# A minibinder against a Triticinae leucine-rich repeat protein

The target was the At1g61320/AtMIF1 LRR domain-containing protein from Triticinae, and the sequence used may represent just one domain of it. The site centred on an exposed β-strand near the N-terminus, together with the loops and helical residues around it.

Target sequence: MTYNHWPCDENPLVLGFVPQLWKLSLANANLSGKILNLSKLLANAPTVSDLYLDFLSEKIWVQPECPKVLAPVLAKLRFLNLDHHPEECDISWTMFVLEAAPHIEELCITVWDHKCRMESQKSFSEISDVKWEPSDPHFKHKNLARLIIYGFQSDGNFTGYIRCVIQAAVNIREVSLHDRKVCEFCAEKFPHMEVRPSSYPRTTEEVELLRKKMTAASASTSPDILFHS

The starting minibinder, 77 residues long: SAEDERGMRRVRAQVREMHREGIIDRYPLRRFLRVVEEHRVIGATYKLRPDPDGSTLLILNFVDVRGRVVLYAMPAQ

Predicted starting complex, target first:
């Protein structure tokens, strides 16, 4: 593929055609742009089964795209791993990906708030409040077996998201939840910085209450919902 | 095969040279050597793209014994 000009700077990384590309791991400065367009990023990589995206805790807007646009580039996707996803950004955009990628078996999201680099992240934009609504009201995902979230907190955004995933993923077997990680560099470099208290559940009663919220209105067999220490 | 083993040795040498040249740090070095072993990588190509902000992007392609490709795009050291 020959590129004569750059008409848009939303996705400054342009992949040439790579036959037999099965795994794509992006941990680069190009993800620190303001807008990520998945269909453009993967336009020449429809064969990818394993996608790893490291957001570097940048506030990035993932362009909402209808499943019809996404499906051709996500047709073979089986494993999606989203690392250092900023805490302030809504993870619900991943529901568009689940609808467009019927063969995903595992979704892993690491939500990370990493204070020691926030001053360097001044150039970003929030474009809109976008809620996932299925293009097919009967949408069910048959292959998602594992949802893994690092940085889980006991709030309505996380529990609502997990409930939506469980309702859509009819064969889900495991939801694995982990508390947020403490950045050792932040703790060392900024010893007087106040660490926000974690709302991660600590007691059996708290865990059981969250399980009920996550499976509310579900009539089918529920997945194993695991709270890791 | 002996040809595959020679390819894997060549790729490991290429990755180690990238580290000696300062393109990748110790952590990416160790990760890539593990990937070569686990996925039997027999070919590697890379390029460096300078970005307007003064940083440099490493684009690295590995090819395994089945002809499959893993692509990495990451900041260069």
């Amino acid at each position: 593929m020959t590129y004569n000009h750059w008409p848009c700077d939303e996705n400054p990384l342009v992949l040439g055609f790579v036959p037999q590309l099965w795994k794509l791991s992006l941990a680069n400065a190009n993800l620190s742009g303001k807008i990520l367009n998945l269909s453009k990023l993967l336009a020449n990589a429809p064969t990818v089964s394993d996608l790893y995206l490291d957001f570097l805790s940048e506030k990035i807007w993932v362009q909402p795209e209808c499943p019809k646009v996404l499906a051709p580039v996500l047709a073979k996707l089986r494993f999606l791993n989203l690392d250092h996803h900023p805490e302030e950004c809504d993870i619900s955009w991943t529901m568009f990906v689940l609808e467009a990628a019927p063969h995903i078996e595992e979704l892993c999201i690491t939500v990370w708030d990493h204070k020691c680099r926030m001053e360097s992240q001044k150039s970003f934009s929030e474009i809109s409040d976008v809620k996932w609504e299925p293009s097919d009201p009967h949408f069910k995902h048959k292959n998602l077996a594992r949802l893994i979230i690092y940085g889980f907190q006991s709030d309505g955004n996380f529990t609502g998201y997990i409930r939506c995933v469980i309702q859509a993923a009819v064969n889900i077997r495991e939801v694995s939840l982990h508390d947020r990680k403490v950045c050792e560099f932040c703790a060392e470099k900024f010893p007087h910085m106040e660490v926000r208290p974690s709302s991660y559940p600590r007691t059996t009663e708290e865990v059981e209450l969250l399980r009920k919220k996550m499976t509310a209105a579900s009539a089918s067999t529920s997945p194993d919902i695991l709270f890791h220490s | 095969s002996a040809e595959d083993e020679r390819g894997m040795r060549r790729v490991r040498a290429q990755v180690r040279e990238m580290h000696r040249e300062g393109i990748i740090d110790r952590y990416p070095l160790r990760r890539f050597l593990r990937v070569v072993e686990e996925h039997r990588v027999i070919g590697a190509t890379y390029k460096l793209r300078p970005d307007p902000d003064g940083s440099t992007l490493l684009i690295l392609n590995f090819v395994d014994v089945r002809g499959r490709v893993v692509l990495y795009a990451m900041p260069a050291q």

Every structure and effect on binding described here came from computational prediction, so each is a plausible estimate and none a measurement.

In the starting model, strand 3 of the binder lay along the target's strand, with binder Val69, Leu71 and Ala73 making backbone hydrogen bonds to the stretch from Gln20 to Ala27. Binder His39, Arg68 and Val70 gathered around target Trp22. Each mutant was made from the best design so far and compared with it.

## Strand 2 and its neighbours

The first mutant, p.Asp64Tyr, was predicted to destabilize the complex. Asp64, on binder strand 2, had only grazed target Trp22, and with tyrosine there the binder could not be placed reliably. An aromatic ring can stack on tryptophan, but nothing suggested that this one did, and so faint an original contact did not explain the loss.

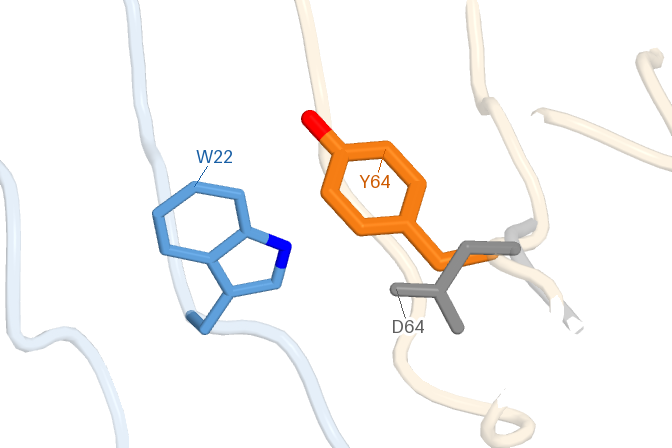
The p.Asp64Tyr mutant laid onto the earlier pose near target Trp22, with the old side chain gray, the new one orange and target residues blue. Here and below, any dashes link polar atoms that lie close in one sampled model; only those that persist from model to model count as bonds in the text.

Together, p.Leu57Lys and p.Ala73Leu were predicted to be neutral. On strand 2, Leu57 had brushed target Leu13, whereas Lys57 rested against target Leu31. On strand 3, Leu73 kept the backbone bonds to target Ser25 and Ala27 and added packing against Leu26. The binder shifted, however, and its Arg49 lost a hydrogen bond to the backbone of target Pro12. Gains and losses may have cancelled, and the pair was not carried forward.

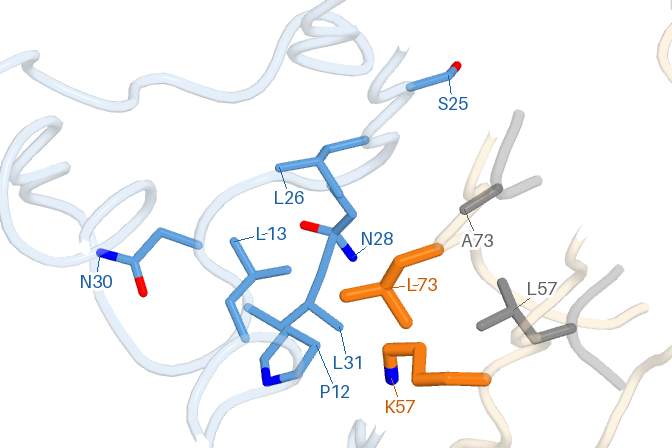
The p.Leu57Lys and p.Ala73Leu replacements, with target residues including Pro12, Leu13, Leu26 and Leu31.

Predicted affinity decreased with p.Leu57Val. Leucine had made only glancing contact with target Leu13, yet the valine mutant had no dependable binding mode. Valine is shorter and branches closer to the backbone, which might have altered packing around strand 2, though the contacts offered no clear cause.

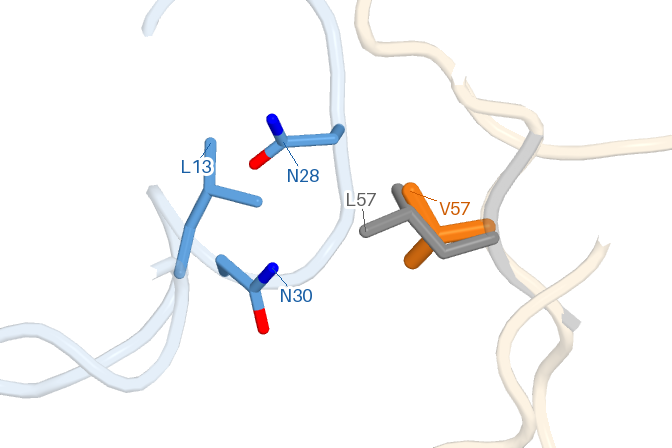
The p.Leu57Val mutant superposed on the earlier pose, beside target Leu13, Asn28 and Asn30.

## Along strand 3

The p.Leu71Asp replacement was predicted to be damaging. Leu71 had sat in the middle of the paired strand, bonding through its backbone to target Lys23 and Ser25 while its side chain nestled against Leu15 and Leu24. With aspartate, no convincing complex emerged. The likely reason was the cost of burying a carboxylate against leucines that could not compensate for its charge.

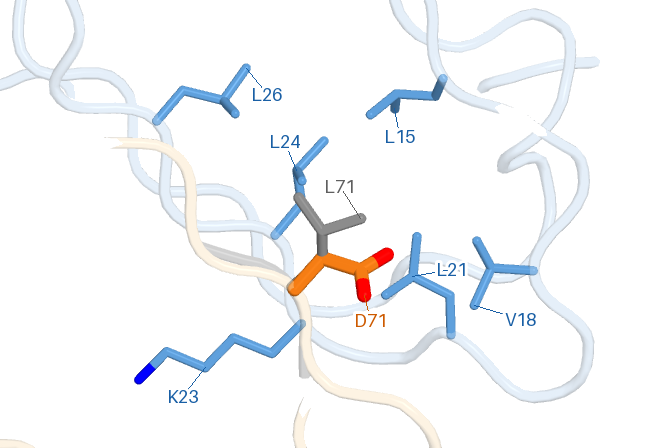
The p.Leu71Asp mutant on the earlier pose, among target residues including Leu15, Val18, Leu21 and Leu24.

Next came p.Val69Ile, which was predicted to diminish binding. Val69 had fitted against target Val18, Gln20 and Leu21, with backbone bonds to Gln20 and Trp22. Isoleucine left the binder's position uncertain. Since it preserves both hydrophobicity and β-branching, the result suggested that there was little room for an extra carbon.

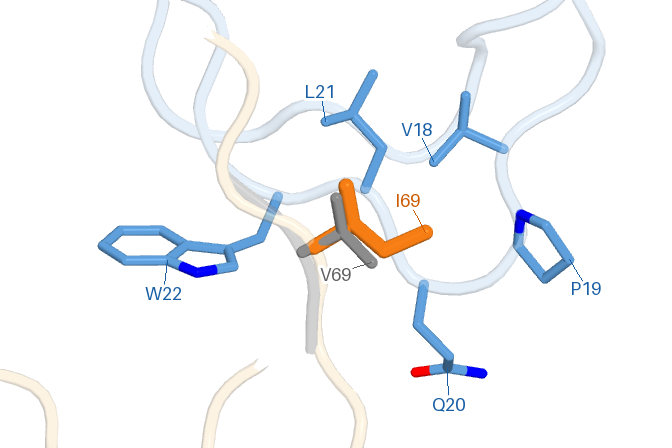
The p.Val69Ile mutant overlaid on the earlier pose, facing target Val18 through Trp22.

A deleterious effect was predicted for p.Ala73Arg. Ala73 had paired with the backbone of target Ser25 and Ala27, and the arginine mutant could not be docked with any certainty. Leucine had been accommodated here, albeit alongside p.Leu57Lys, so arginine's charge or reach near target Leu26 seemed a likelier problem than simply being larger than alanine.

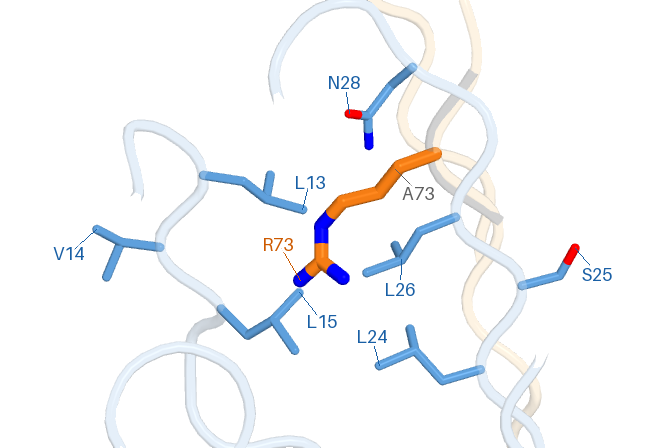
The p.Ala73Arg mutant on the earlier pose, with target residues including Leu13, Leu15, Ser25 and Leu26.

With p.Tyr72His, predicted affinity again decreased. The binder's tyrosine had lain over target Ser25, whereas histidine gave no trustworthy arrangement of the chains. Its smaller, more polar ring may have covered that face of the strand less well.

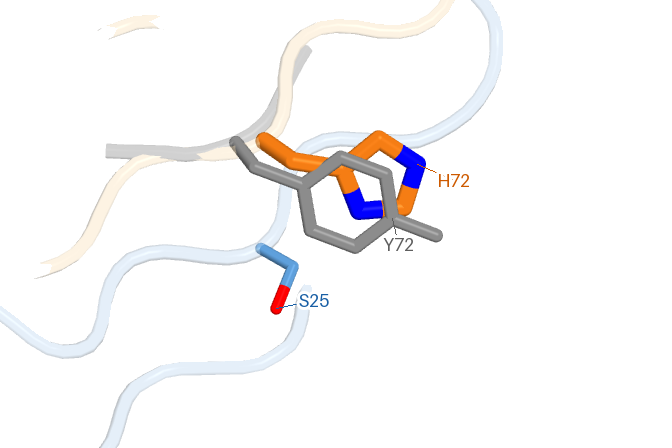
The p.Tyr72His mutant superposed on the earlier pose at target Ser25.

The charge reversal p.Arg68Asp was predicted to destabilize the complex. Arg68 had leaned on target Trp22, and after the replacement the binding geometry was in doubt. Arginine's long, cationic side chain suits an indole ring, and a short carboxylate was probably a poor substitute in this position.

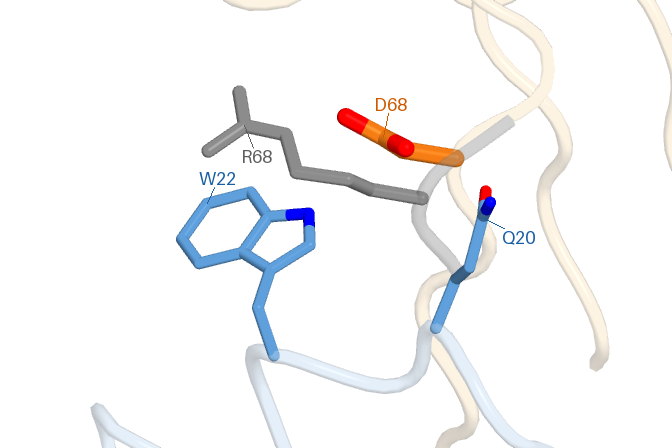
The p.Arg68Asp replacement beside target Gln20 and Trp22.

Combining p.Val69Ile with p.Met74Asn was predicted to be deleterious. Val69 had occupied the patch around target Val18 and Leu21, while Met74 had just reached Ala27. The mutant's contacts could not be assigned reliably. Asparagine evidently did not rescue the isoleucine replacement, but its own effect could not be separated out.

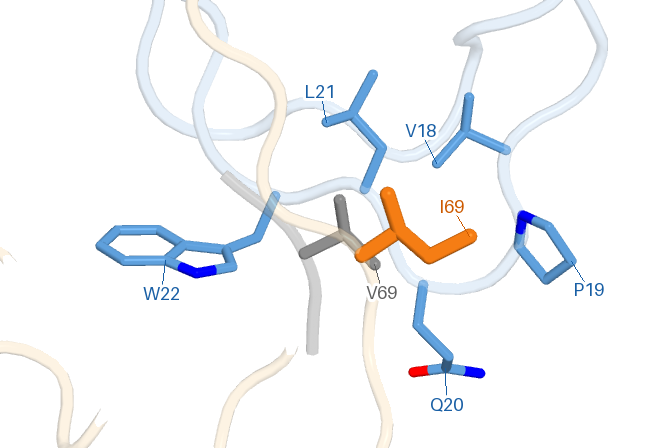
The p.Val69Ile replacement of the double mutant, laid onto the earlier pose by target Val18 through Trp22.

On its own, p.Met74Ser was predicted to diminish binding. Methionine had scarcely met target Ala27, yet serine left the complex poorly defined. The interface contacts did not account for this, although methionine might have contributed to packing within the binder.

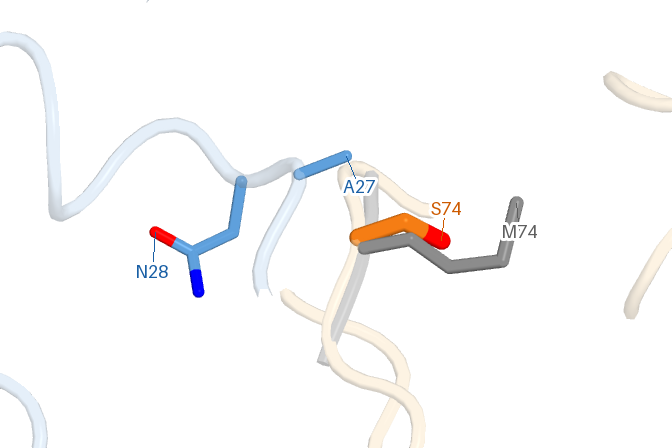
The p.Met74Ser mutant on the earlier pose, next to target Ala27 and Asn28.

## The sheet near target Leu13 and Ala27

The mutant carrying p.Leu57Met and p.Tyr72Asp was predicted to be damaging. Leu57 had skimmed target Leu13 and Tyr72 had covered Ser25, but no reliable fit was found for the new pair. Exchanging a broad ring for aspartate, a poor strand former, was the more drastic chemistry, though either replacement could have been responsible.

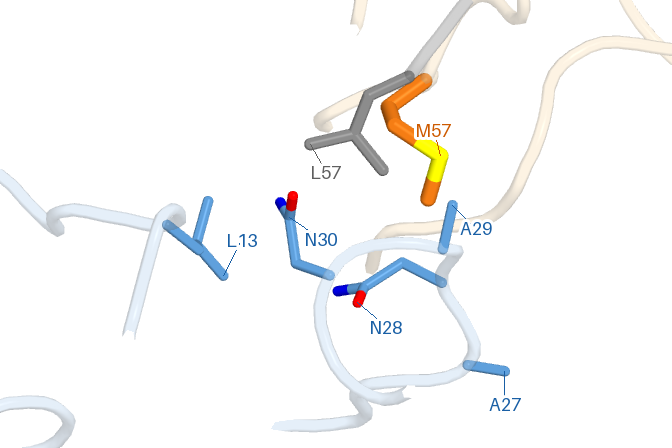
The p.Leu57Met replacement overlaid on the earlier pose, with target Leu13 and Ala27 through Asn30.

Predicted affinity also fell with p.Ile59Phe. Ile59, on strand 2, had lightly touched target Leu13. A larger hydrophobic group could in principle have closed that gap, but the phenylalanine mutant had no well-defined placement. The ring may have crowded its neighbours, a point the contacts left unsettled.

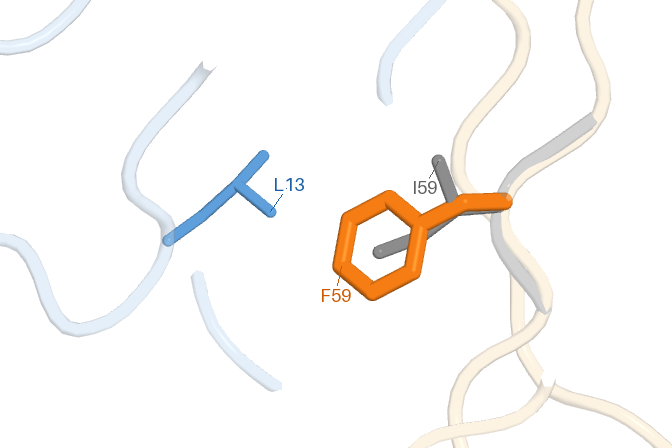
The p.Ile59Phe mutant superposed on the earlier pose near target Leu13.

Pairing p.Tyr72Phe with p.Ala73Arg was predicted to destabilize the complex. The original strand 3 residues had engaged target Ser25 and Ala27, and the mutant yielded no credible docking. Arg73 had already been unfavorable alone, so this said little about whether the hydroxyl of Tyr72 mattered.

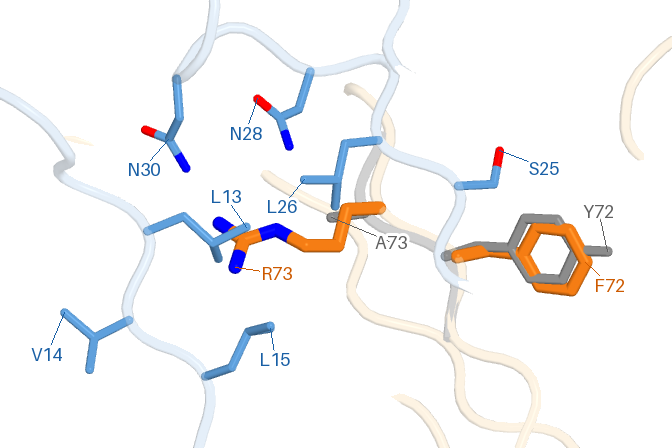
The p.Tyr72Phe and p.Ala73Arg replacements on the earlier pose, with target residues including Leu13, Leu15, Ser25 and Leu26.

For p.Arg49His with p.Pro75Ser, the prediction was diminished binding. Arg49, on strand 1, had hydrogen-bonded to the backbone of target Pro12, and Pro75, on strand 3, had grazed Ala27 and Ala29. Where the mutant would sit was unclear. Histidine may have lacked the necessary reach, or serine may have loosened the strand's end. The starting sequence remained the best design so far.

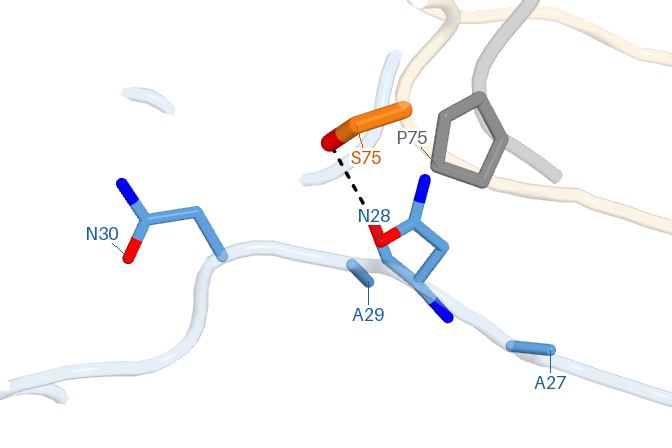
The p.Pro75Ser replacement beside target Ala27 through Asn30.

## Helix 2

The p.His39Asp replacement was predicted to boost binding greatly. His39, on binder helix 2, had rested against target Trp22, whereas Asp39 formed a salt bridge with the adjacent Lys23. Other contacts appeared too: binder Arg30 made a salt bridge with target Glu184, and binder Arg31 hydrogen-bonded to target Ser25 and lay against Tyr52.

A complementary charge opposite the lysine plausibly anchored the helix, giving the binder a hold beyond the paired strand. This mutant became the best design so far, and Asp39 was carried forward.

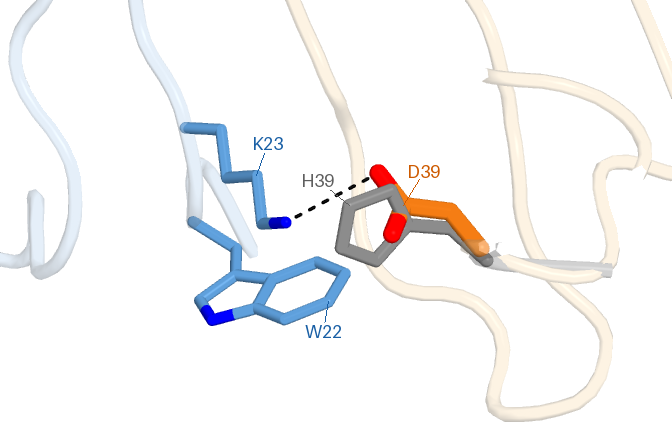
The p.His39Asp replacement by target Trp22 and Lys23, with the old binder laid onto the new pose.

## Strand 1 and the start of strand 3

On that background, p.Asp51Val with p.Val70Trp was predicted to be deleterious. Asp51, on strand 1, had made no consistent contact with the target, while Val51 met its Trp6. Val70 had packed against target Trp22 and Lys23, and Trp70 lay on Lys23 and Tyr52 instead. The binder moved, and its Arg31 lost its hold on target Ser25 and Tyr52. The bulky indole may have competed with Arg31 for that surface, although neither replacement was tested alone. Neither was kept.

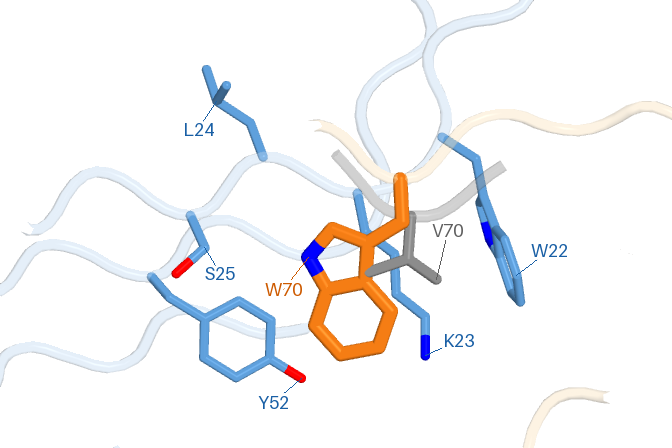
The p.Val70Trp replacement with target Trp22 through Ser25 and Tyr52.

Predicted affinity decreased when p.Asp51Glu accompanied p.Val69Leu. Glu51 just reached target Trp6 and Pro12, where aspartate had had no steady partner. Leu69 retained packing against target Gln20 and Leu21 and backbone bonds to Gln20 and Trp22, but lost valine's contact with Val18 and a backbone bond to Lys23 present in this background. Binder Asp64 gained a hydrogen bond to target Trp22, while binder Arg31 again let go of Ser25 and Tyr52. As with isoleucine, a larger residue at position 69 may have fitted poorly, though Glu51 could have contributed. The pair was dropped.

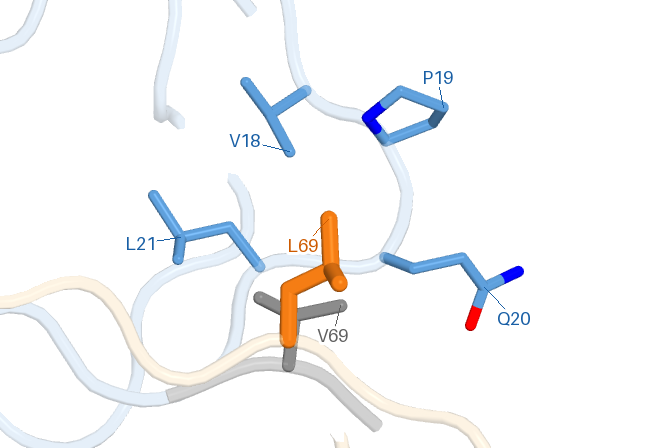
The p.Val69Leu replacement against target Val18, Pro19, Gln20 and Leu21.

The combination of p.Val69Thr and p.Val70Ser was predicted to be highly advantageous. Thr69 kept valine's packing against target Val18 and Leu21 and its backbone bonds to Gln20 and Trp22, giving up the packing with Gln20 and the bond to Lys23. Ser70 still touched target Lys23 but no longer Trp22. As the binder shifted, its Tyr72 gained a hydrogen bond to target Lys23, its Arg30 lost the salt bridge with Glu184, and its Pro75 came away from Ala29.

Threonine preserves valine's size and branching, while the small, polar serine may have let the binder settle more comfortably around the target's lysine. The contacts did not fully explain so large a gain, and neither replacement could take the credit alone. Both were kept.

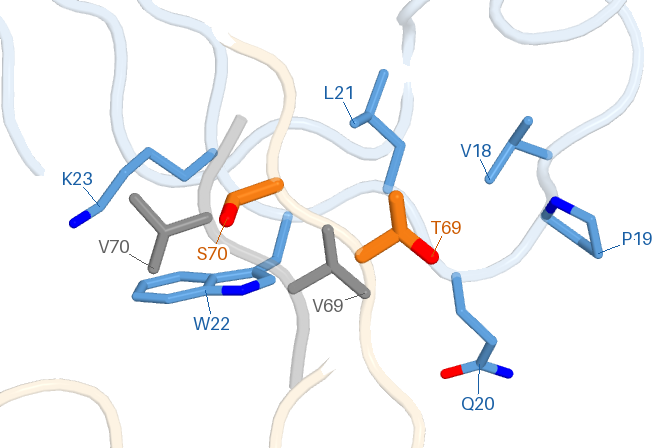
The p.Val69Thr and p.Val70Ser replacements along target Val18 through Lys23.

## The whole interface

The best design overall carried p.His39Asp, p.Val69Thr and p.Val70Ser. Its interface was modelled with confidence, and its predicted binding was far better than that of the starting design.

Final sequence: SAEDERGMRRVRAQVREMHREGIIDRYPLRRFLRVVEEDRVIGATYKLRPDPDGSTLLILNFVDVRGRTSLYAMPAQ

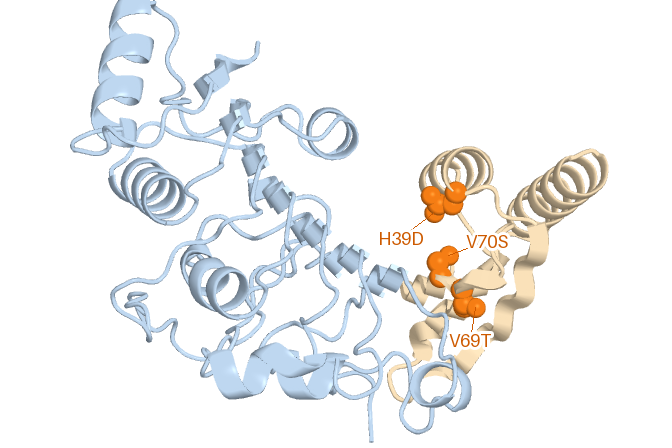
The final complex, with the target pale blue, the binder pale orange and side chains that differ from the start as orange spheres.

The predictions favored a binder that paired a strand with target Gln20 through Ala27, using the backbone at positions 69, 71 and 73. On that strand they favored a compact, β-branched residue at 69, a hydrophobic leucine at 71 against target Leu15 and Leu24, and an uncharged residue such as alanine at 73. Between and beside these, arginine at 68 suited target Trp22, tyrosine at 72 suited Ser25 and Lys23, and a small serine served at 70, at least alongside Thr69.

Beyond the strand, the clearest preference was for aspartate at binder position 39, which in the final model formed a salt bridge with target Lys23 and also touched Trp22. Support came from binder Arg31 on target Ser25 and Tyr52, binder Tyr27 against Glu184 and Phe185, and binder Arg49 in a salt bridge with Asp9.

The predictions disfavored aspartate at binder positions 68 and 71, isoleucine at 69, histidine at 72 and arginine at 73. Leucine at 69 and tryptophan at 70 were also suspect, although each was tried only in a pair. Even the lightly engaged positions 57, 59, 64 and 74 fared worse with the single replacements tried, so a faint contact was no assurance that a residue could be changed freely.